Mutations in a nanobody directed against a cupin type-2 domain-containing protein

The starting design was a 113-residue nanobody (VHH), modelled against the strands and adjoining loops of a cupin type-2 domain-containing protein. All structures and effects described here are computational, with each outcome decided by a predicted interface and none by an assay.

Target sequence: MEFFNVLNNGKAFCIGEEVNINDLKWNKTTSEGVYIKHLVEGRLTDNKLSCHLVKIGAGCEISTHIHEGKLELHEILKGEGIGFLENKNIKYIPGVSVVIPPDIQHRVIAGEEDLYLLAKFTPALL

Starting nanobody sequence: DVQLQASGGGSVQAGGSLRLSCVASQNISVNTLEGWYRQVPGSQRERVALIAGSVTLYAGSVEGRFTISRDNAKNSIYLQMNNLKPEDSAVYYCRAEVGRAYWGQGTQVTVSS

In silico complex, binder last:
């Protein structure tokens, strides 16, 4: 999908800082096959916001969890999957946006291809 | 514990159709993740189709040919398999995730060319 490619080859700016997103490393998470790039960290936003690019490998998942006290926004960029939000099931496809209220259980499974999404937090995740 | 009973397998010629059924021993919530997987000897079990509420996912190799569906009144899921190909030959297993994963016994599908 072109949106993911445009984003991943783009830049993240803050006052005094600039990064090429393609140069950022994919960091392992505690979920097998799930990797993350930290595009905007809390230190740059007075802890008000963070933004992360997430890759969920084909057939992999982020198991059920919560983010205590943090609102999360998922924006699907590439691939497909299923999002579980407490008692609601949402098909994750490019163009879908999902607000995850604080302390609400959620889970994401990837389909046959890698699933890419932006995850934004307020307050910042890290 | 949940018991799952899969049925509907058999032998067909390429281009034919089969419908698999999987009946659960107890009522399962409509939002429960359920699905069909398949396995050929010597390979890992692979996902074929998933359903959770009104949301479905398919393996690319079966999309457009297979349809997963759910009948809540009969506590069952189905896999309608159309335009079958020899590479669809496998043992098919249904799965439901109710706290943990439960698997049905396999049902053999054989597609001859």
């Amino acid at each position: 999908m072109e949106f993911f490619n445009v984003l991943n080859n783009g830049k993240a700016f803050c006052i005094g800082e600039e990064v090429n997103i393609n140069d950022l490393k994919w960091n392992k998470t505690t979920s097998e096959g799930v990797y993350i790039k930290h595009l905007v960290e809390g230190r740059l936003t007075d802890n008000k916001l963070s933004c992360h690019l997430v890759k969920i490998g084909a057939g992999c998942e982020i198991s059920t969890h919560i983010h205590e006290g943090k609102l999360e926004l998922h924006e699907i960029l590439k691939g497909e999957g299923i999002g579980f939000l407490e008692n609601k099931n949402i098909k994750y496809i490019p163009g879908v946006s999902v607000v995850i209220p604080p302390d609400i259980q959620h889970r994401v499974i990837a389909g046959e291809e890698d699933l890419y999404l932006l995850a934004k937090f307020t307050p910042a995740l890290l | 514990d949940v018991q799952l009973q899969a049925s509907g397998g058999g032998s067909v010629q390429a281009g034919g159709s089969l419908r698999l059924s999987c009946v659960a021993s107890q009522n399962i919530s409509v939002n429960t993740l359920e699905g069909w997987y398949r396995q050929v000897p010597g390979s890992q079990r692979e996902r074929v189709a998933l359903i959770a509420g009104s949301v479905t996912l398919y393996a690319g190799s079966v999309e457009g040919r297979f349809t997963i569906s759910r009948d809540n009144a009969k506590n069952s899921i189905y896999l309608q398999m159309n335009n079958l190909k020899p590479e669809d030959s496998a043992v098919y297993y249904c799965r439901a995730e109710v706290g943990r994963a439960y698997w049905g016994q396999g049902t053999q599908v054989t597609v001859s060319s």

Numbering is sequential along each chain and follows no antibody scheme. CDR2 supplied much of the interface: A52, V55 and L57 lay across target E80 to I82, F84 and N89 to K91, and T56 made a backbone hydrogen bond to target K91. From CDR1, N31 bonded to target N87 and N89, and L33 rested on target F84 and I109. E97 in CDR3 formed a salt bridge with target R107. In the framework, R47 and G60 bonded to target A110 and E112, respectively, while E63 sat near the like charge of target E80. All mutations were in the nanobody, and each variant was built on and compared with the reference, the best design up to that point.

A52R replaced a CDR2 alanine that lay against target F84 and N89. Binding dropped in the model, and the variant could not be placed reliably on the target. A long, charged arginine probably did not fit where a methyl group had met an aromatic ring.

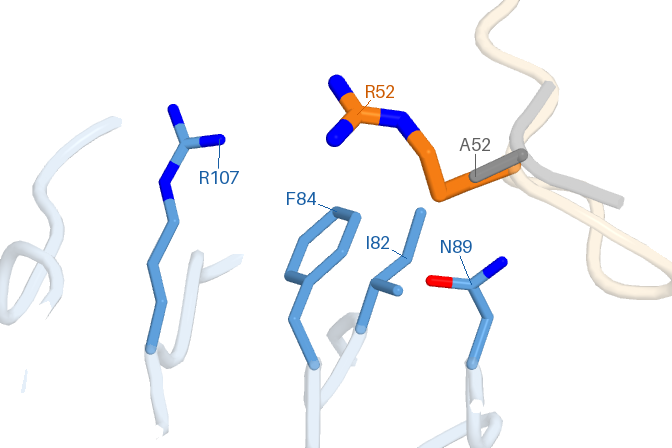
A52R overlaid on the reference pose near target I82, F84, N89 and R107, with the old side chain gray, the new one orange and target residues blue. The close-ups each come from a single predicted structure, whose polar contacts are dashed; the text follows the consensus of the predictions, so the two can differ.

G53L and A59H altered CDR2 residues that only grazed target N89 and E112, respectively. The interaction was predicted to be disfavoured, and no dependable pose emerged. Glycine permits backbone angles that leucine resists, so the loop may have been strained, although the histidine could also have contributed.

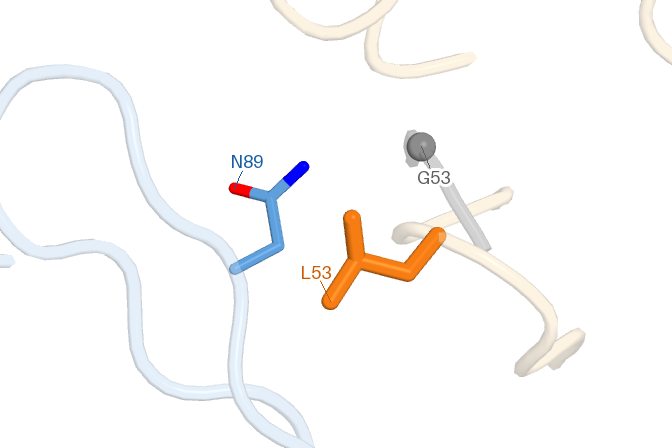
G53L beside target N89.

G53R was combined with Y58A, which removed a CDR2 tyrosine in marginal contact with target E80 and E112. In silico, the pair lowered affinity and left the binding mode uncertain. Added bulk at 53 and loss of the ring at 58 could not be told apart as causes.

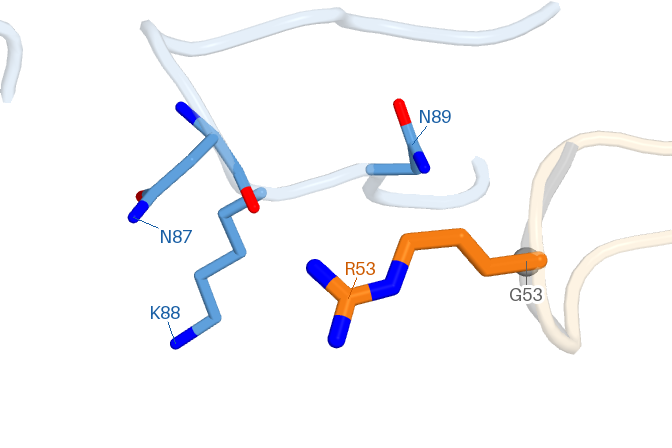
G53R overlaid on the reference pose near target N87, K88 and N89.

G53A and Y58K gave the same two peripheral positions a methyl group and a positive charge. This variant was predicted to bind less well, and its placement was unresolved. Even alanine restricts a backbone relative to glycine, but the lysine was an equally possible cause.

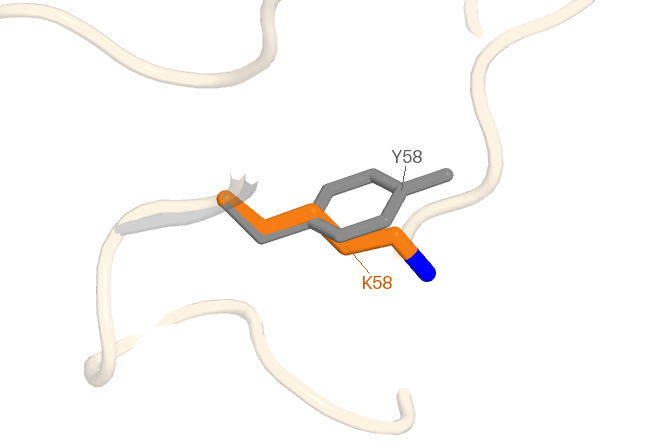
Y58K overlaid on the reference pose, with no target residue close enough to be drawn.

Y58N alone exchanged the tyrosine at the edge of target E80 and E112 for a small, neutral amide. It was an equivalent binder in the model and was not carried forward. N58 kept only a faint contact with target E80, and nanobody E63 no longer sat close to that acid. The ring therefore appeared dispensable, and easing the like-charge approach brought no evident net gain.

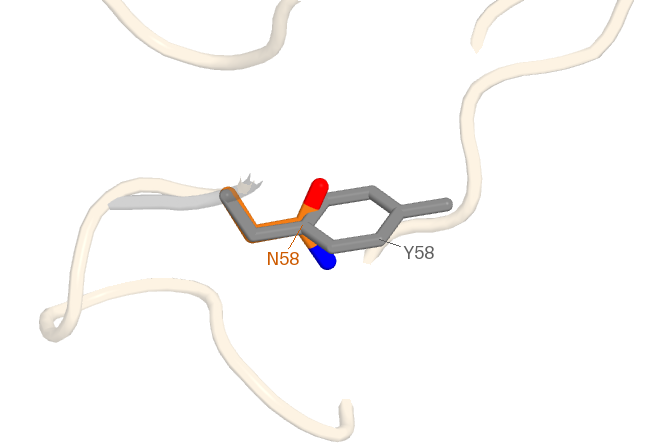
Y58N, with no target residue close enough to be drawn.

N31S shortened the asparagine that bonded to the target N87 backbone and to N89, while A52Q enlarged the alanine against target F84 and N89. Modelled binding fell, with no trustworthy pose. Crowding at 52 would agree with the A52R result, though the effect of the serine was not separated.

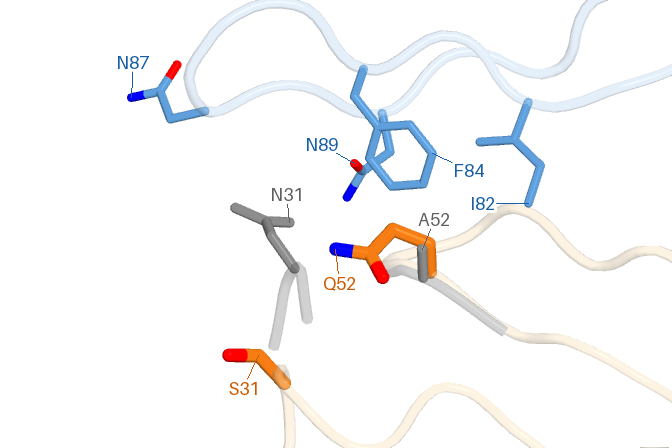
A52Q and N31S overlaid on the reference pose near target I82, F84, N87 and N89.

L33M, at the leucine resting on target F84 and I109, was paired with G53L next to target N89. The computed interaction was disfavoured, and the model settled on no clear arrangement. Methionine is hydrophobic but more flexible than leucine and may have filled the site less well. However, every variant that replaced G53 had ranked lower, always alongside a second mutation.

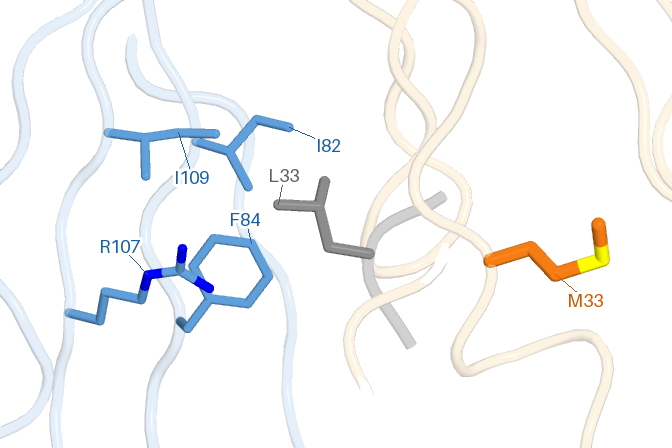
L33M overlaid on the reference pose near target I82, F84, R107 and I109.

Y58R placed a positive charge where tyrosine had skimmed target E80 and E112. Predicted affinity was lower, and the pose was uncertain. The contacts did not explain this, but since asparagine was tolerated, the arginine itself seemed more at fault than the missing ring. Nearby acids evidently did not guarantee a useful salt bridge.

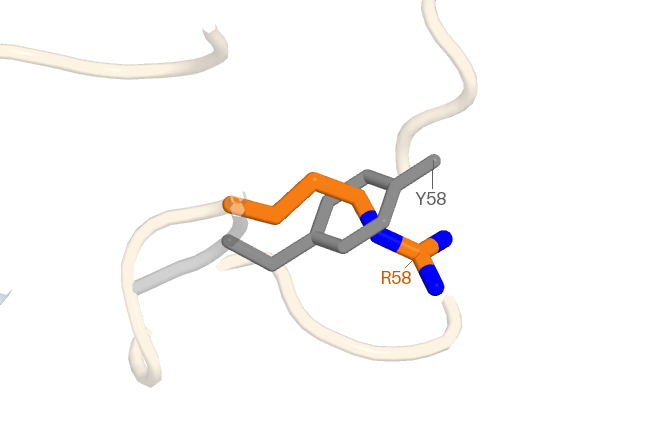
Y58R, with no target residue close enough to be drawn.

N31L removed the amide that bonded to target N87 and N89, and L57S shortened the leucine covering target E80, G81 and I82. The variant was expected to bind more weakly and had no reliable placement. Leucine cannot form side-chain hydrogen bonds and serine offers little nonpolar surface, so either exchange could have been costly.

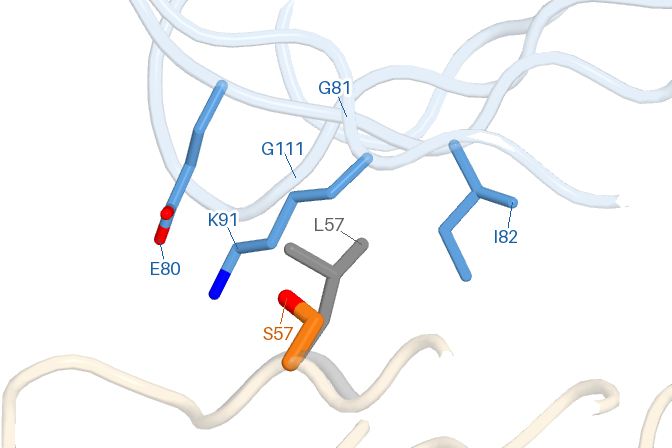
L57S overlaid on the reference pose near target E80, G81, I82, K91 and G111.

N31S, at the contact with target N87 and N89, was next combined with E97A, which deleted the acid paired with target R107. The model ranked this a weaker binder and gave no firm pose. Loss of the salt bridge was a plausible cause, although E97A was not tested alone.

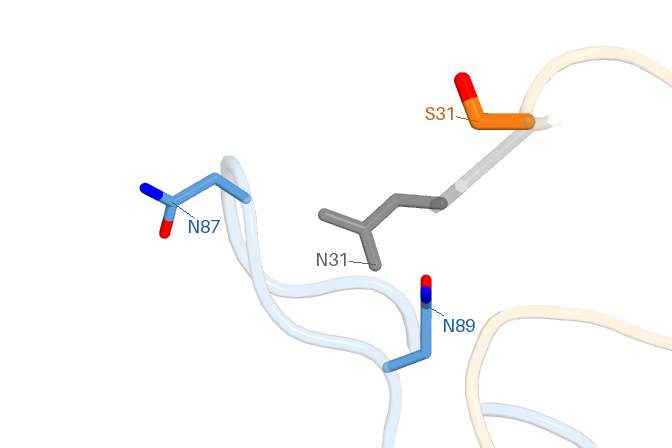
N31S overlaid on the reference pose near target N87 and N89.

L33I and L57V put β-branched residues in place of the leucines on target F84 and I109 and on target E80 to I82. Binding declined in the model, and the interface was poorly defined. Both mutations preserved hydrophobicity, which suggested that shape and reach mattered at one or both sites.

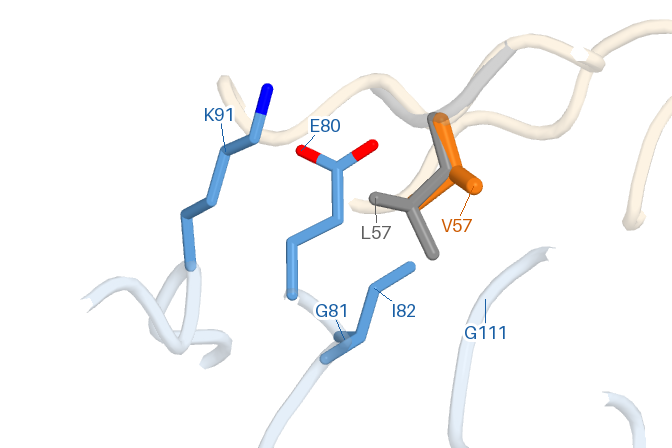
L57V overlaid on the reference pose near target E80, G81, I82, K91 and G111.

N31S, beside target N87 and N89, was then paired with V55P, at the CDR2 valine lying on target I82, N89, I90 and K91. The interaction was predicted to be favoured, and this variant became the reference. S31 made no persistent contact, while P55 kept all the partners of the valine. Nanobody A52 gained contact with target I82 and a backbone hydrogen bond to N89, and nanobody L57 reached target G111. Proline may have held CDR2 in a shape suited to the target strands, although it was not tested without the serine.

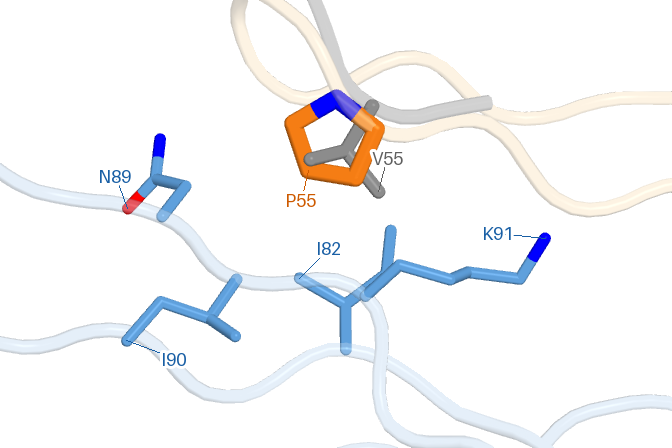
V55P against target I82, N89, I90 and K91.

A52L enlarged the alanine now fitted against target I82, F84 and N89, and T56A trimmed the threonine whose backbone bonded to target K91. In silico, affinity fell sharply, and no credible pose remained. Alanine can still make a backbone bond, so crowding at 52, consistent with the arginine and glutamine variants, seemed the likelier cause. A structural role for the threonine was not excluded.

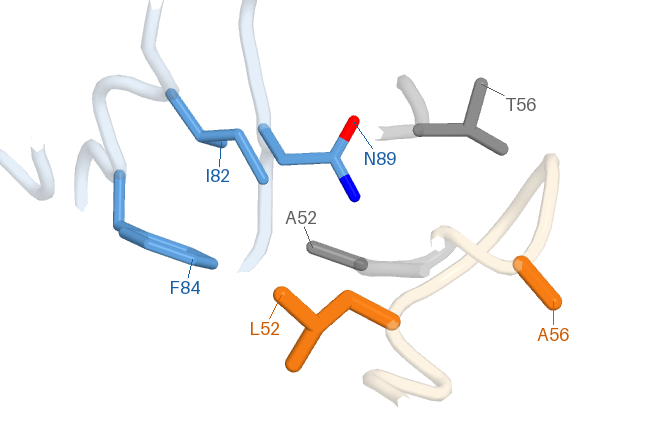
A52L and T56A near target I82, F84 and N89.

T32S changed a CDR1 residue with no lasting target contact, and L50F enlarged a CDR2 leucine that just brushed target I109. The variant was predicted to bind much worse, and its position was unresolved. Such sparse contacts did not account for the loss, though the ring may have displaced neighbouring interface residues.

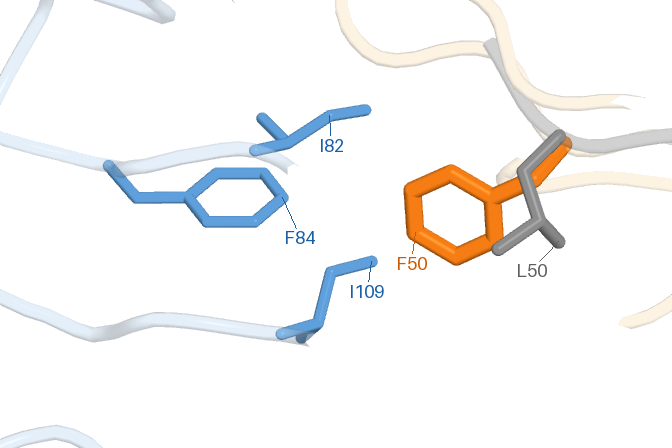
L50F near target I82, F84 and I109.

A59K lengthened the CDR2 alanine at the fringe of target E112. It was a stronger predicted binder and became the reference. K59 formed a salt bridge with E112, the likely source of the gain. Set beside Y58R, this suggested that a positive charge helped only where it was positioned to meet the acid.

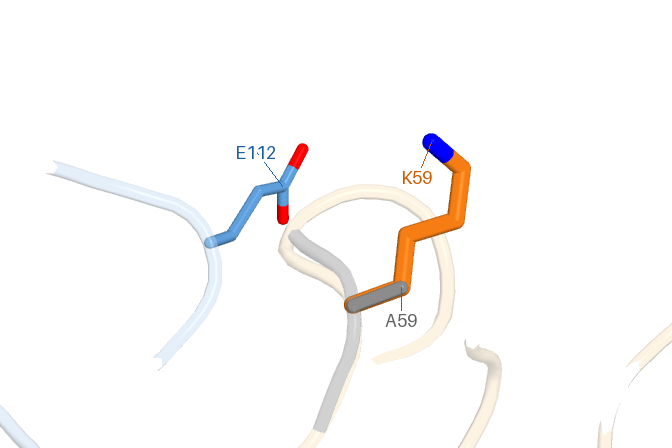
A59K beside target E112.

S31N restored asparagine where serine, in this reference, made a backbone hydrogen bond to target N89, and R100Q neutralised a CDR3 arginine with no stable target contact. Modelled binding rose, and both mutations were carried forward. N31 kept the N89 bond and regained one to the target N87 backbone, while Q100 remained unengaged. The longer reach of the amide offered an explanation, but an indirect effect of removing the charge was also possible.

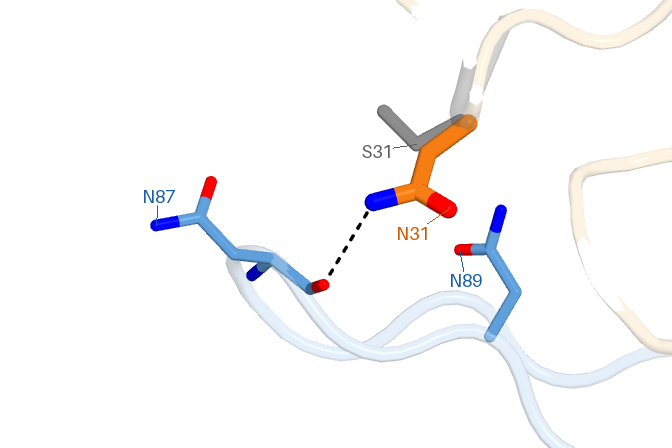
S31N beside target N87 and N89.

L33I alone rearranged the side chain resting on target F84 and I109. The computed interaction was strongly disfavoured. I33 still touched F84 but lost I109, suggesting that branching closer to the backbone prevented it from spanning the hydrophobic patch.

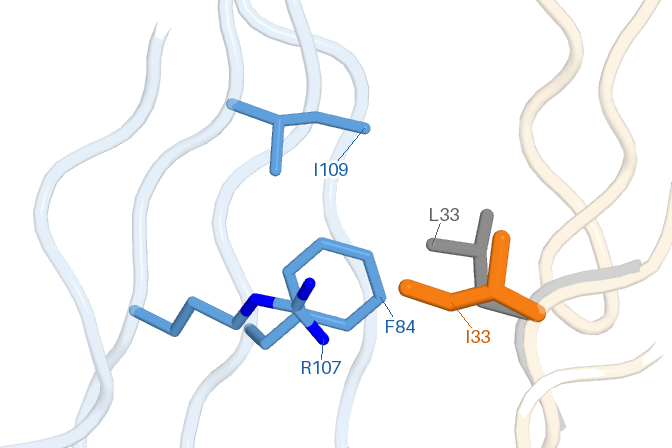
L33I near target F84, R107 and I109.

L50Q made the leucine bordering target I109 polar, and P55D replaced the proline on target I82 and N89 to K91 with an acid. Predicted affinity was far lower, with no well-defined pose. Aspartate would relax the loop and press a charge against I82, and glutamine would reduce nonpolar surface near I109, so either could have been responsible.

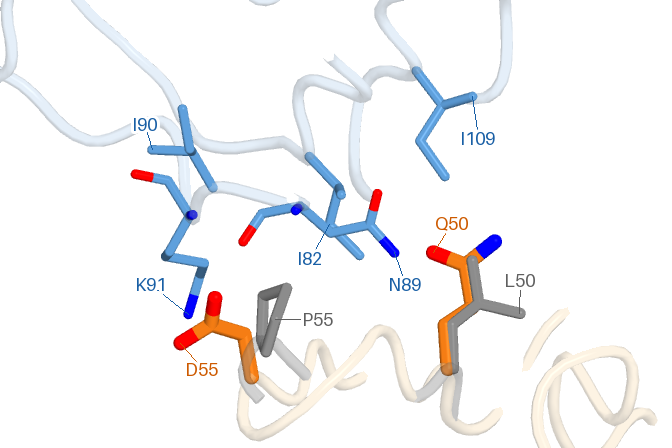
P55D and L50Q overlaid on the reference pose near target I82, N89, I90, K91 and I109.

The best design overall carried V55P, A59K and R100Q, with N31 restored. It was predicted to bind far better than the starting design, and its modelled interface was of moderate confidence.

Final nanobody sequence: DVQLQASGGGSVQAGGSLRLSCVASQNISVNTLEGWYRQVPGSQRERVALIAGSPTLYKGSVEGRFTISRDNAKNSIYLQMNNLKPEDSAVYYCRAEVGQAYWGQGTQVTVSS

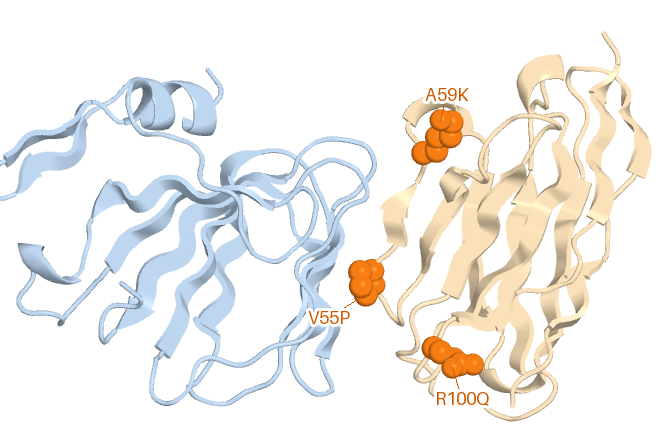
The whole final complex, with the target pale blue, the nanobody pale orange and side chains that differ from the start as orange spheres.

Taken together, the predictions favoured a close nonpolar fit over target I82, F84 and I109, supplied by leucines at nanobody positions 33 and 57, a small alanine at 52 and proline at 55. Around it they favoured backbone hydrogen bonds from 31 and 52 to target N89 and from 56 to K91, asparagine at 31 to reach N87, lysine at 59 for E112 and glutamate at 97 for R107. The framework bonds from R47 to target A110 and G60 to E112 persisted but were not probed. Single mutations argued against arginine at 52 or 58 and isoleucine at 33. With less certainty, because the evidence came from paired mutations, the predictions also discouraged other large residues at 52, an acid at 55, shorter side chains at 57, and replacement of L50, G53 or E97.